The surface to be bound here mixes two kinds of chemistry. Greasy side chains from the target's helices and strands lie among glutamates, lysines and arginines, so a binder has to cover nonpolar groups without stranding the charged ones that would rather stay in water. The target is thioredoxin from Eubacteriales, and the binder is a nanobody. Every structure here is modelled, and every verdict rests on a prediction about the interface rather than a measured affinity.

The target sequence: MKILELTEQNFEQYVMHSEKPVIVDFYAPWCAPCKSMAPVLEELSSEHPDCPIGKVNVDEYPNLAREFQVMSVPTFFLIKNGKPEKRVTGAVKKSELEKWCIQAES

The starting nanobody: QVQLVESGGGLVQPGGSLRLSCAASRSILSFSRVGWYRQAPGKERESVASHWLLSTTYYADSVKGRFTISRDNAKNTVYLQMNSLKPEDTAVYYCTTITIASMEESWGQGTQVTVSS

Residues are numbered sequentially along each chain, not by an antibody scheme. At the outset, the nanobody's CDR2 loop lies against the target's helices, around Glu12, Met16 and Glu67, while CDR3 reaches across to the strand carrying Pro84. Each candidate makes one substitution in the incumbent, the best design so far, and is compared with it.

The first candidate changes tryptophan 52 to phenylalanine. In CDR2, Trp52 rests against the target's Phe11, Met16, Glu67 and Phe68 and hydrogen bonds to Glu12. The calculation strongly disfavors the change and yields no reliable complex. Phenylalanine is smaller and lacks the indole NH, so it probably gives up both coverage and a polar anchor.

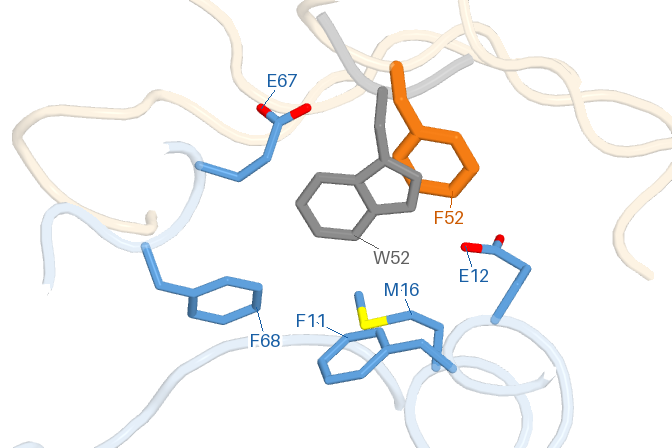
Tryptophan 52 to phenylalanine, overlaid on the earlier pose, with the old side chain gray, the new one orange, and target residues Phe11, Glu12, Met16, Glu67 and Phe68 blue. In every panel, a dashed line is a polar contact in that particular model; only those that persist from model to model count as bonds in the text.

Next door is leucine 53 to asparagine. Leu53 hydrogen bonds to the target's Glu67 through the backbone. This substitution is predicted to be harmless, though it brings no gain. Asn53 keeps the bond, which may explain the tolerance, even as the binder's Ser55 loses its own bonds to Glu67. The incumbent stays.

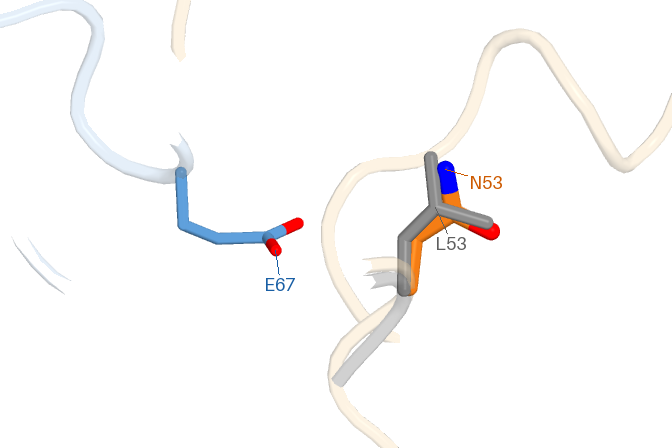
Leucine 53 to asparagine, beside the target's Glu67.

In CDR3, alanine 101 to asparagine alters a residue that only grazes the target's Gln69. Predicted binding is essentially unchanged. The longer side chain does settle against Gln69, but contact between exposed polar groups is probably worth little, and the substitution is not kept.

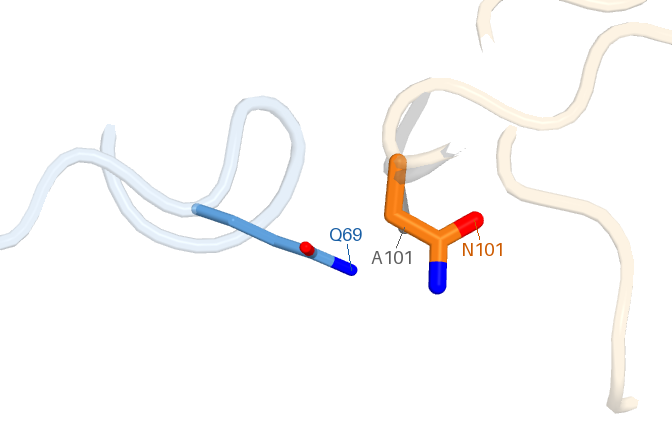
Alanine 101 to asparagine, with the target's Gln69.

Isoleucine 100 to serine concerns the adjacent residue, which nestles among the target's Phe68, Phe77 and Pro84. Predicted affinity falls sharply, and the model cannot place the binder with confidence. Those partners form a hydrophobic cluster, and a small hydroxyl group is likely a poor replacement for the branched hydrocarbon covering it.

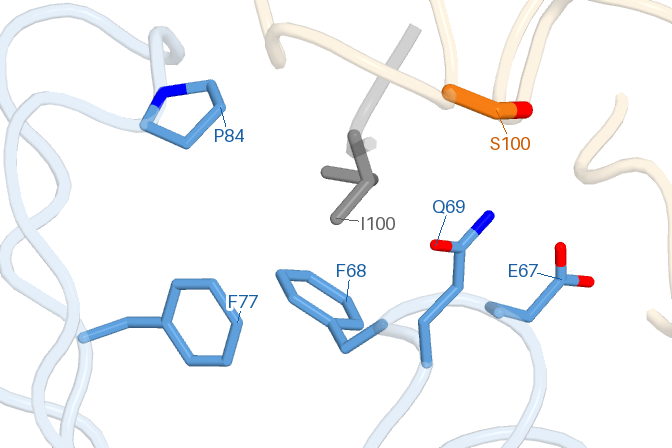
Isoleucine 100 to serine, overlaid on the earlier pose near the target's Phe68, Phe77 and Pro84.

Further along CDR3 comes methionine 103 to glutamine. Met103 lies along the target's Pro84, Glu85 and Lys86. The result is computed to be highly unfavorable, with no dependable pose. The two side chains have similar reach, which points to polarity: methionine can lie on the carbon portions of charged residues without the cost of pulling an amide out of water.

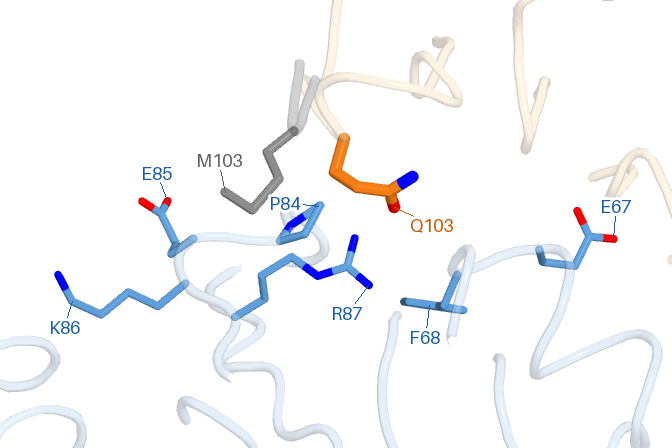
Methionine 103 to glutamine, overlaid on the earlier pose near the target's Pro84, Glu85, Lys86 and Arg87.

Tyrosine 58 to alanine removes a CDR2 ring that leans on the target's Glu12 and His17. Predicted binding is much weaker, and the binder's placement becomes uncertain. A methyl group presumably leaves bare the stretch of helix that the ring covered.

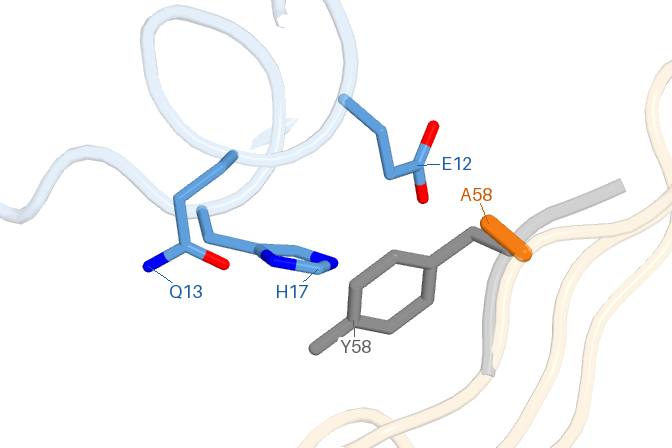
Tyrosine 58 to alanine, overlaid on the earlier pose beside the target's Glu12, Gln13 and His17.

Another CDR2 candidate carries threonine 56 to arginine. Thr56 sits against the target's Glu8 and hydrogen bonds to its backbone. The substitution is predicted to be very harmful, leaving no convincing complex. A positive charge near glutamates might seem attractive, but arginine may be too long or too costly to desolvate here; the contacts do not settle which.

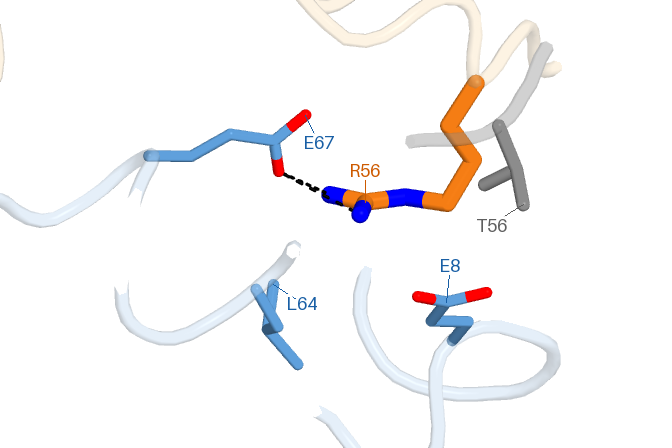
Threonine 56 to arginine, with the target's Glu8, Leu64 and Glu67.

Tryptophan 52 to tyrosine returns to the indole that spans the target's Phe11, Met16, Glu67 and Phe68 and bonds to Glu12. Predicted affinity drops steeply, and no trustworthy pose emerges. Tyrosine can donate a hydrogen bond, yet fails as phenylalanine does, suggesting that the indole's size and geometry matter more than simply having a ring or a donor.

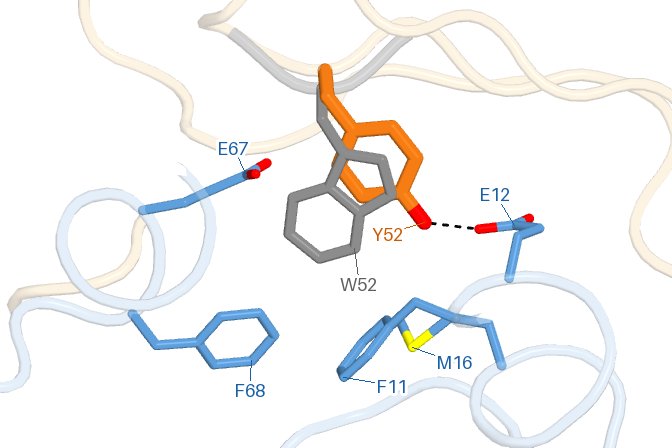
Tryptophan 52 to tyrosine, among the target's Phe11, Glu12, Met16, Glu67 and Phe68.

With leucine 54 to threonine, the residue in question lies against the target's Arg66 and Glu67 and makes backbone hydrogen bonds to Asn63 and Glu67. This candidate is disfavored by the calculation. Thr54 touches Asn63 and hydrogen bonds to Glu67, but the backbone bonds and the Arg66 contact disappear, and the binder's Ser55 lets go of Glu8 and Glu67. A shorter, beta-branched residue may seat the loop less well.

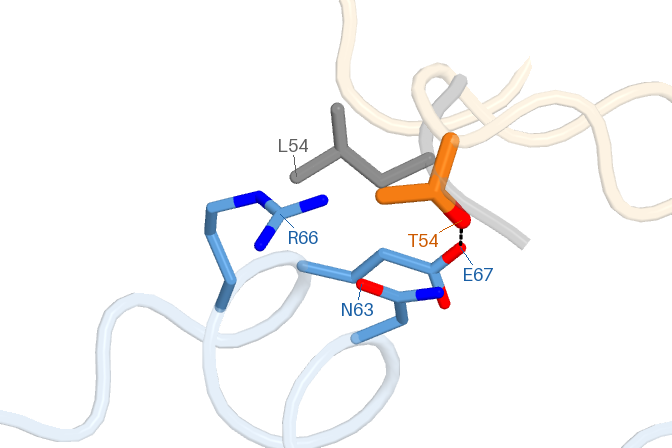
Leucine 54 to threonine, with the target's Asn63, Arg66 and Glu67.

In CDR1, arginine 33 to glutamate reverses a charge. Arg33 forms a salt bridge with the target's Glu12 and touches Met16. Predicted binding is far weaker, with no well-defined complex. The likely cause is that one carboxylate now faces another, turning attraction into repulsion.

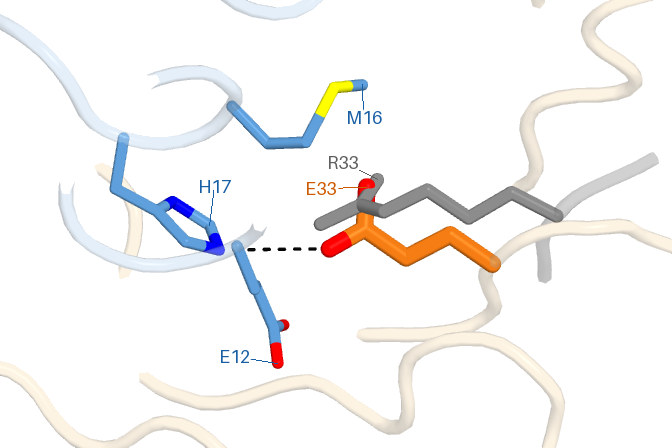
Arginine 33 to glutamate, near the target's Glu12, Met16 and His17.

Its neighbor is tested by serine 32 to lysine. Ser32 just brushes the target's Glu67. The calculation comes down heavily against this change and finds no credible pose. So light a contact does not explain the loss, though a long, charged side chain could crowd the interface or disturb the loop.

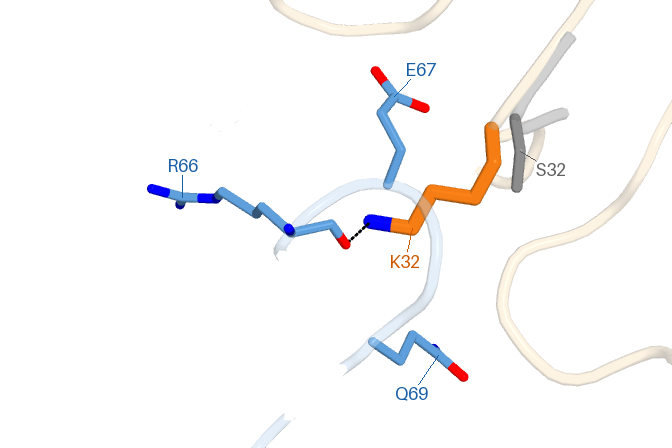
Serine 32 to lysine, with the target's Arg66, Glu67 and Gln69.

Isoleucine 98 to proline alters a CDR3 residue resting on the target's Pro84. It is computed to be strongly unfavorable, and the complex is no longer predicted with confidence. Proline removes a backbone NH and restricts the chain, so it may distort CDR3 as well as spoil the fit against Pro84.

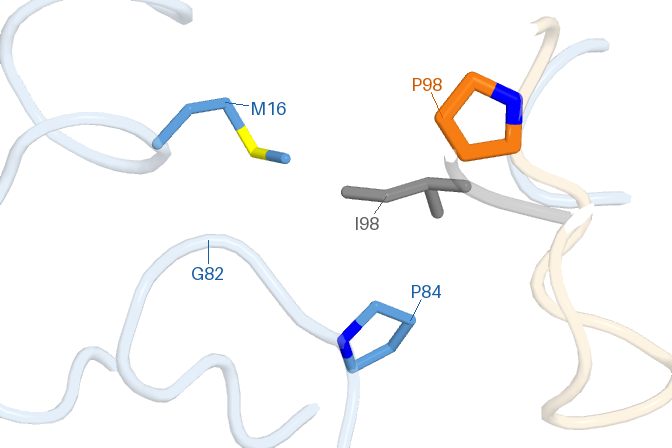
Isoleucine 98 to proline, near the target's Met16, Gly82 and Pro84.

Tyrosine 58 to histidine puts a different ring where tyrosine meets the target's Glu12 and His17. Predicted affinity falls, though less than with alanine. His58 touches Gln9 and Glu12 and hydrogen bonds to the backbone of Glu8, but no longer reaches His17. Elsewhere, the binder's Met103 gains Arg87 and Ser55 loses a bond to Glu67. The smaller ring seems to replace tyrosine's coverage only in part.

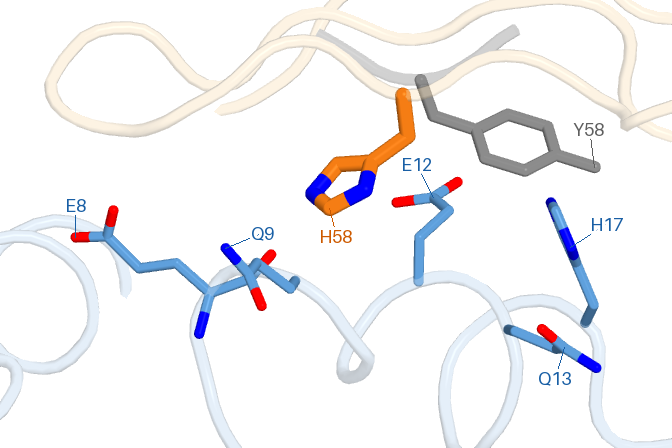
Tyrosine 58 to histidine, with the target's Glu8, Gln9, Glu12, Gln13 and His17.

Arginine 33 to tryptophan places a large neutral ring at the position that pairs with the target's Glu12 and touches Met16. Predicted binding is much stronger, and this candidate becomes the incumbent. The nanobody shifts on the target: Trp33 lies on Lys83 and Pro84 and hydrogen bonds to the backbone of Gly82. The binder's Ser50 trades its bond to Glu12 for one to that same backbone, Trp52 also bonds there and reaches Ile79, and Ser47 leaves His17. The salt bridge is thus dispensable in the model, and the gain probably comes from the whole rearranged interface.

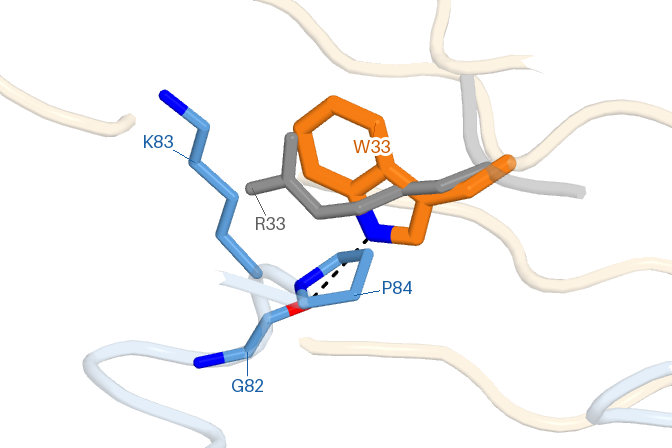
Arginine 33 to tryptophan, with the old binder overlaid on the new pose beside the target's Gly82, Lys83 and Pro84.

With Trp33 in place, the next substitution is isoleucine 98 to phenylalanine. Ile98 now contacts the target's Lys83 and Pro84. Predicted affinity plunges, and no secure pose remains. Trp33 occupies the same target residues, so another ring may not fit. Together with the proline result, this suggests that shape matters here beyond being hydrophobic.

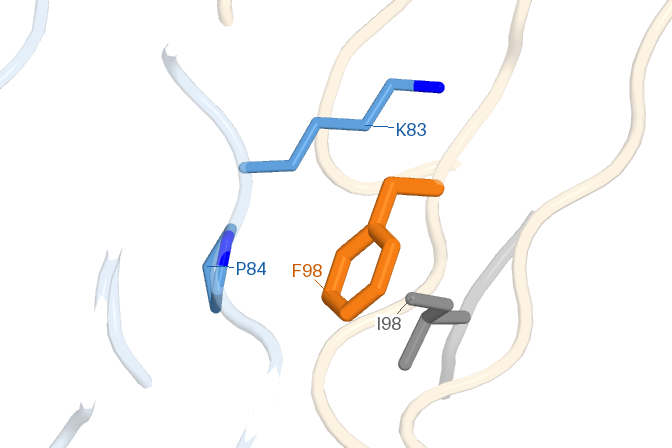
Isoleucine 98 to phenylalanine, against the target's Lys83 and Pro84.

Phenylalanine 31 to methionine changes a CDR1 residue that leans on the target's Gln69. The calculation is indifferent, and the incumbent holds. Met31 makes only glancing contact with Gln69, so this contact appears to contribute little.

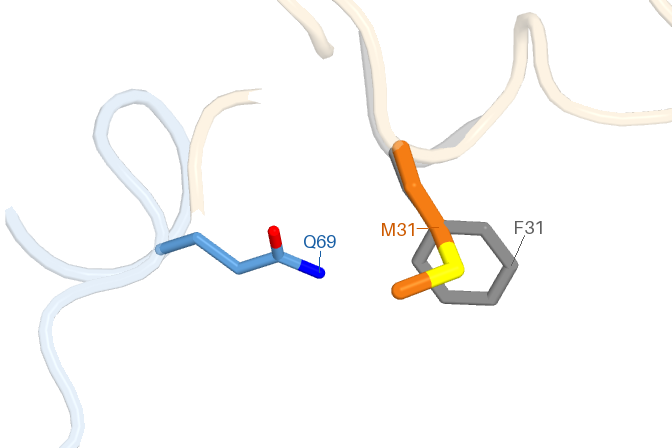
Phenylalanine 31 to methionine, beside the target's Gln69.

Tyrosine 58 to glycine deletes a side chain that, in the shifted pose, covers the target's Met16, Asn81 and Gly82. The substitution is predicted to be harmful. Gly58 scarcely reaches Glu12, and although the binder's Trp52 picks up Glu67, Ser50 loses its bond to Gly82 and Thr56 loses Met16. In either pose, the large ring seems to supply coverage that smaller residues cannot.

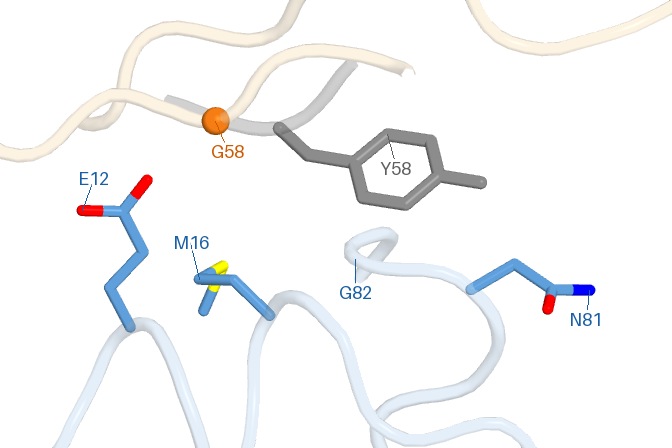
Tyrosine 58 to glycine, with the target's Glu12, Met16, Asn81 and Gly82.

Threonine 56 to leucine revisits a residue that now touches the target's Met16 and hydrogen bonds to Glu67 through both side chain and backbone. Predicted affinity rises, and the candidate takes over as incumbent. Leu56 keeps the backbone bond and extends its packing to Phe11, Glu67 and Phe68, while the binder's Trp52 gains contact with Glu67 and Lys83. Covering that greasy patch apparently outweighs the lost hydroxyl bond. Arginine, tried here in the earlier pose, brings a charge along with its bulk, which leucine does not.

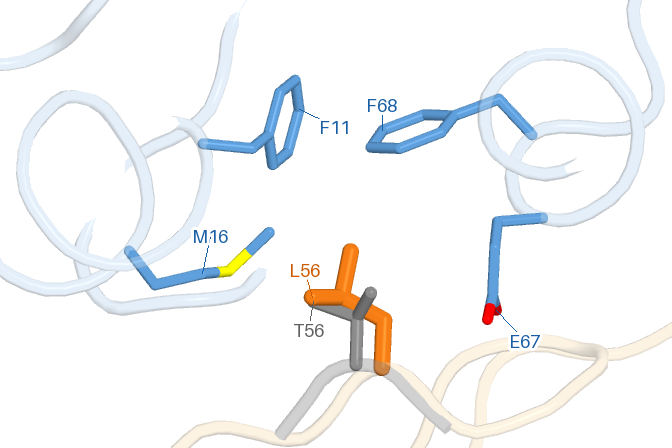
Threonine 56 to leucine, among the target's Phe11, Met16, Glu67 and Phe68.

The best design overall carries just arginine 33 to tryptophan and threonine 56 to leucine. Its interface is confidently modelled, and its predicted binding is far stronger than that of the start.

Its sequence: QVQLVESGGGLVQPGGSLRLSCAASRSILSFSWVGWYRQAPGKERESVASHWLLSLTYYADSVKGRFTISRDNAKNTVYLQMNSLKPEDTAVYYCTTITIASMEESWGQGTQVTVSS

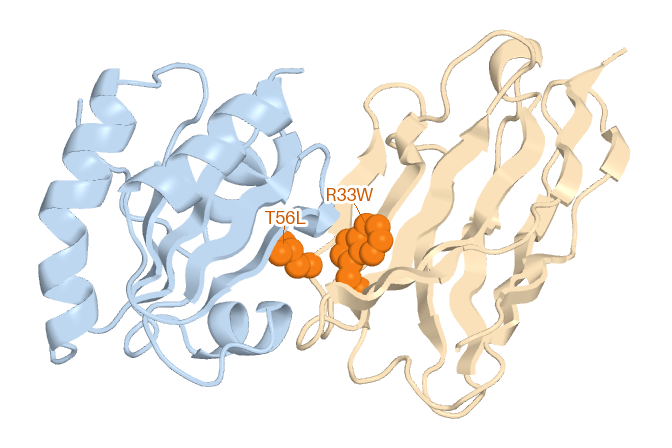
The whole final complex, with the target pale blue, the binder pale orange, and the side chains that differ from the start as orange spheres.

What the predictions favor on this thioredoxin is close nonpolar coverage, supported by hydrogen bonds involving backbone. On the helices, they favor the binder's Trp52 and Leu56 over the target's Met16 and Phe68, with a large ring at 58 bridging Met16 and the Asn81 to Gly82 loop. On the strands, they favor Trp33 and a compact, branched Ile98 against Lys83 and Pro84, a hydrophobic Ile100 beside Phe68 and Phe77, and a flexible, nonpolar Met103 along Pro84 to Arg87. Polar contacts secure this arrangement in the model: the binder's residues 53 to 56 make backbone bonds to Glu67, with leucine preferred to threonine at 54, Trp33 and Ser50 bond to the backbone of Gly82, and Glu105 pairs with Lys83.

The calculations argue against smaller side chains at binder positions 52 and 58, polar ones at 100 and 103, proline or phenylalanine at 98, and the charges tried at 32, 33 and 56, although most of these were tested only before the pose shifted. Positions 31, 53 and 101 each tolerate the substitution tried. Charged as this surface is, the predicted gains come from large, uncharged side chains that fit its shape.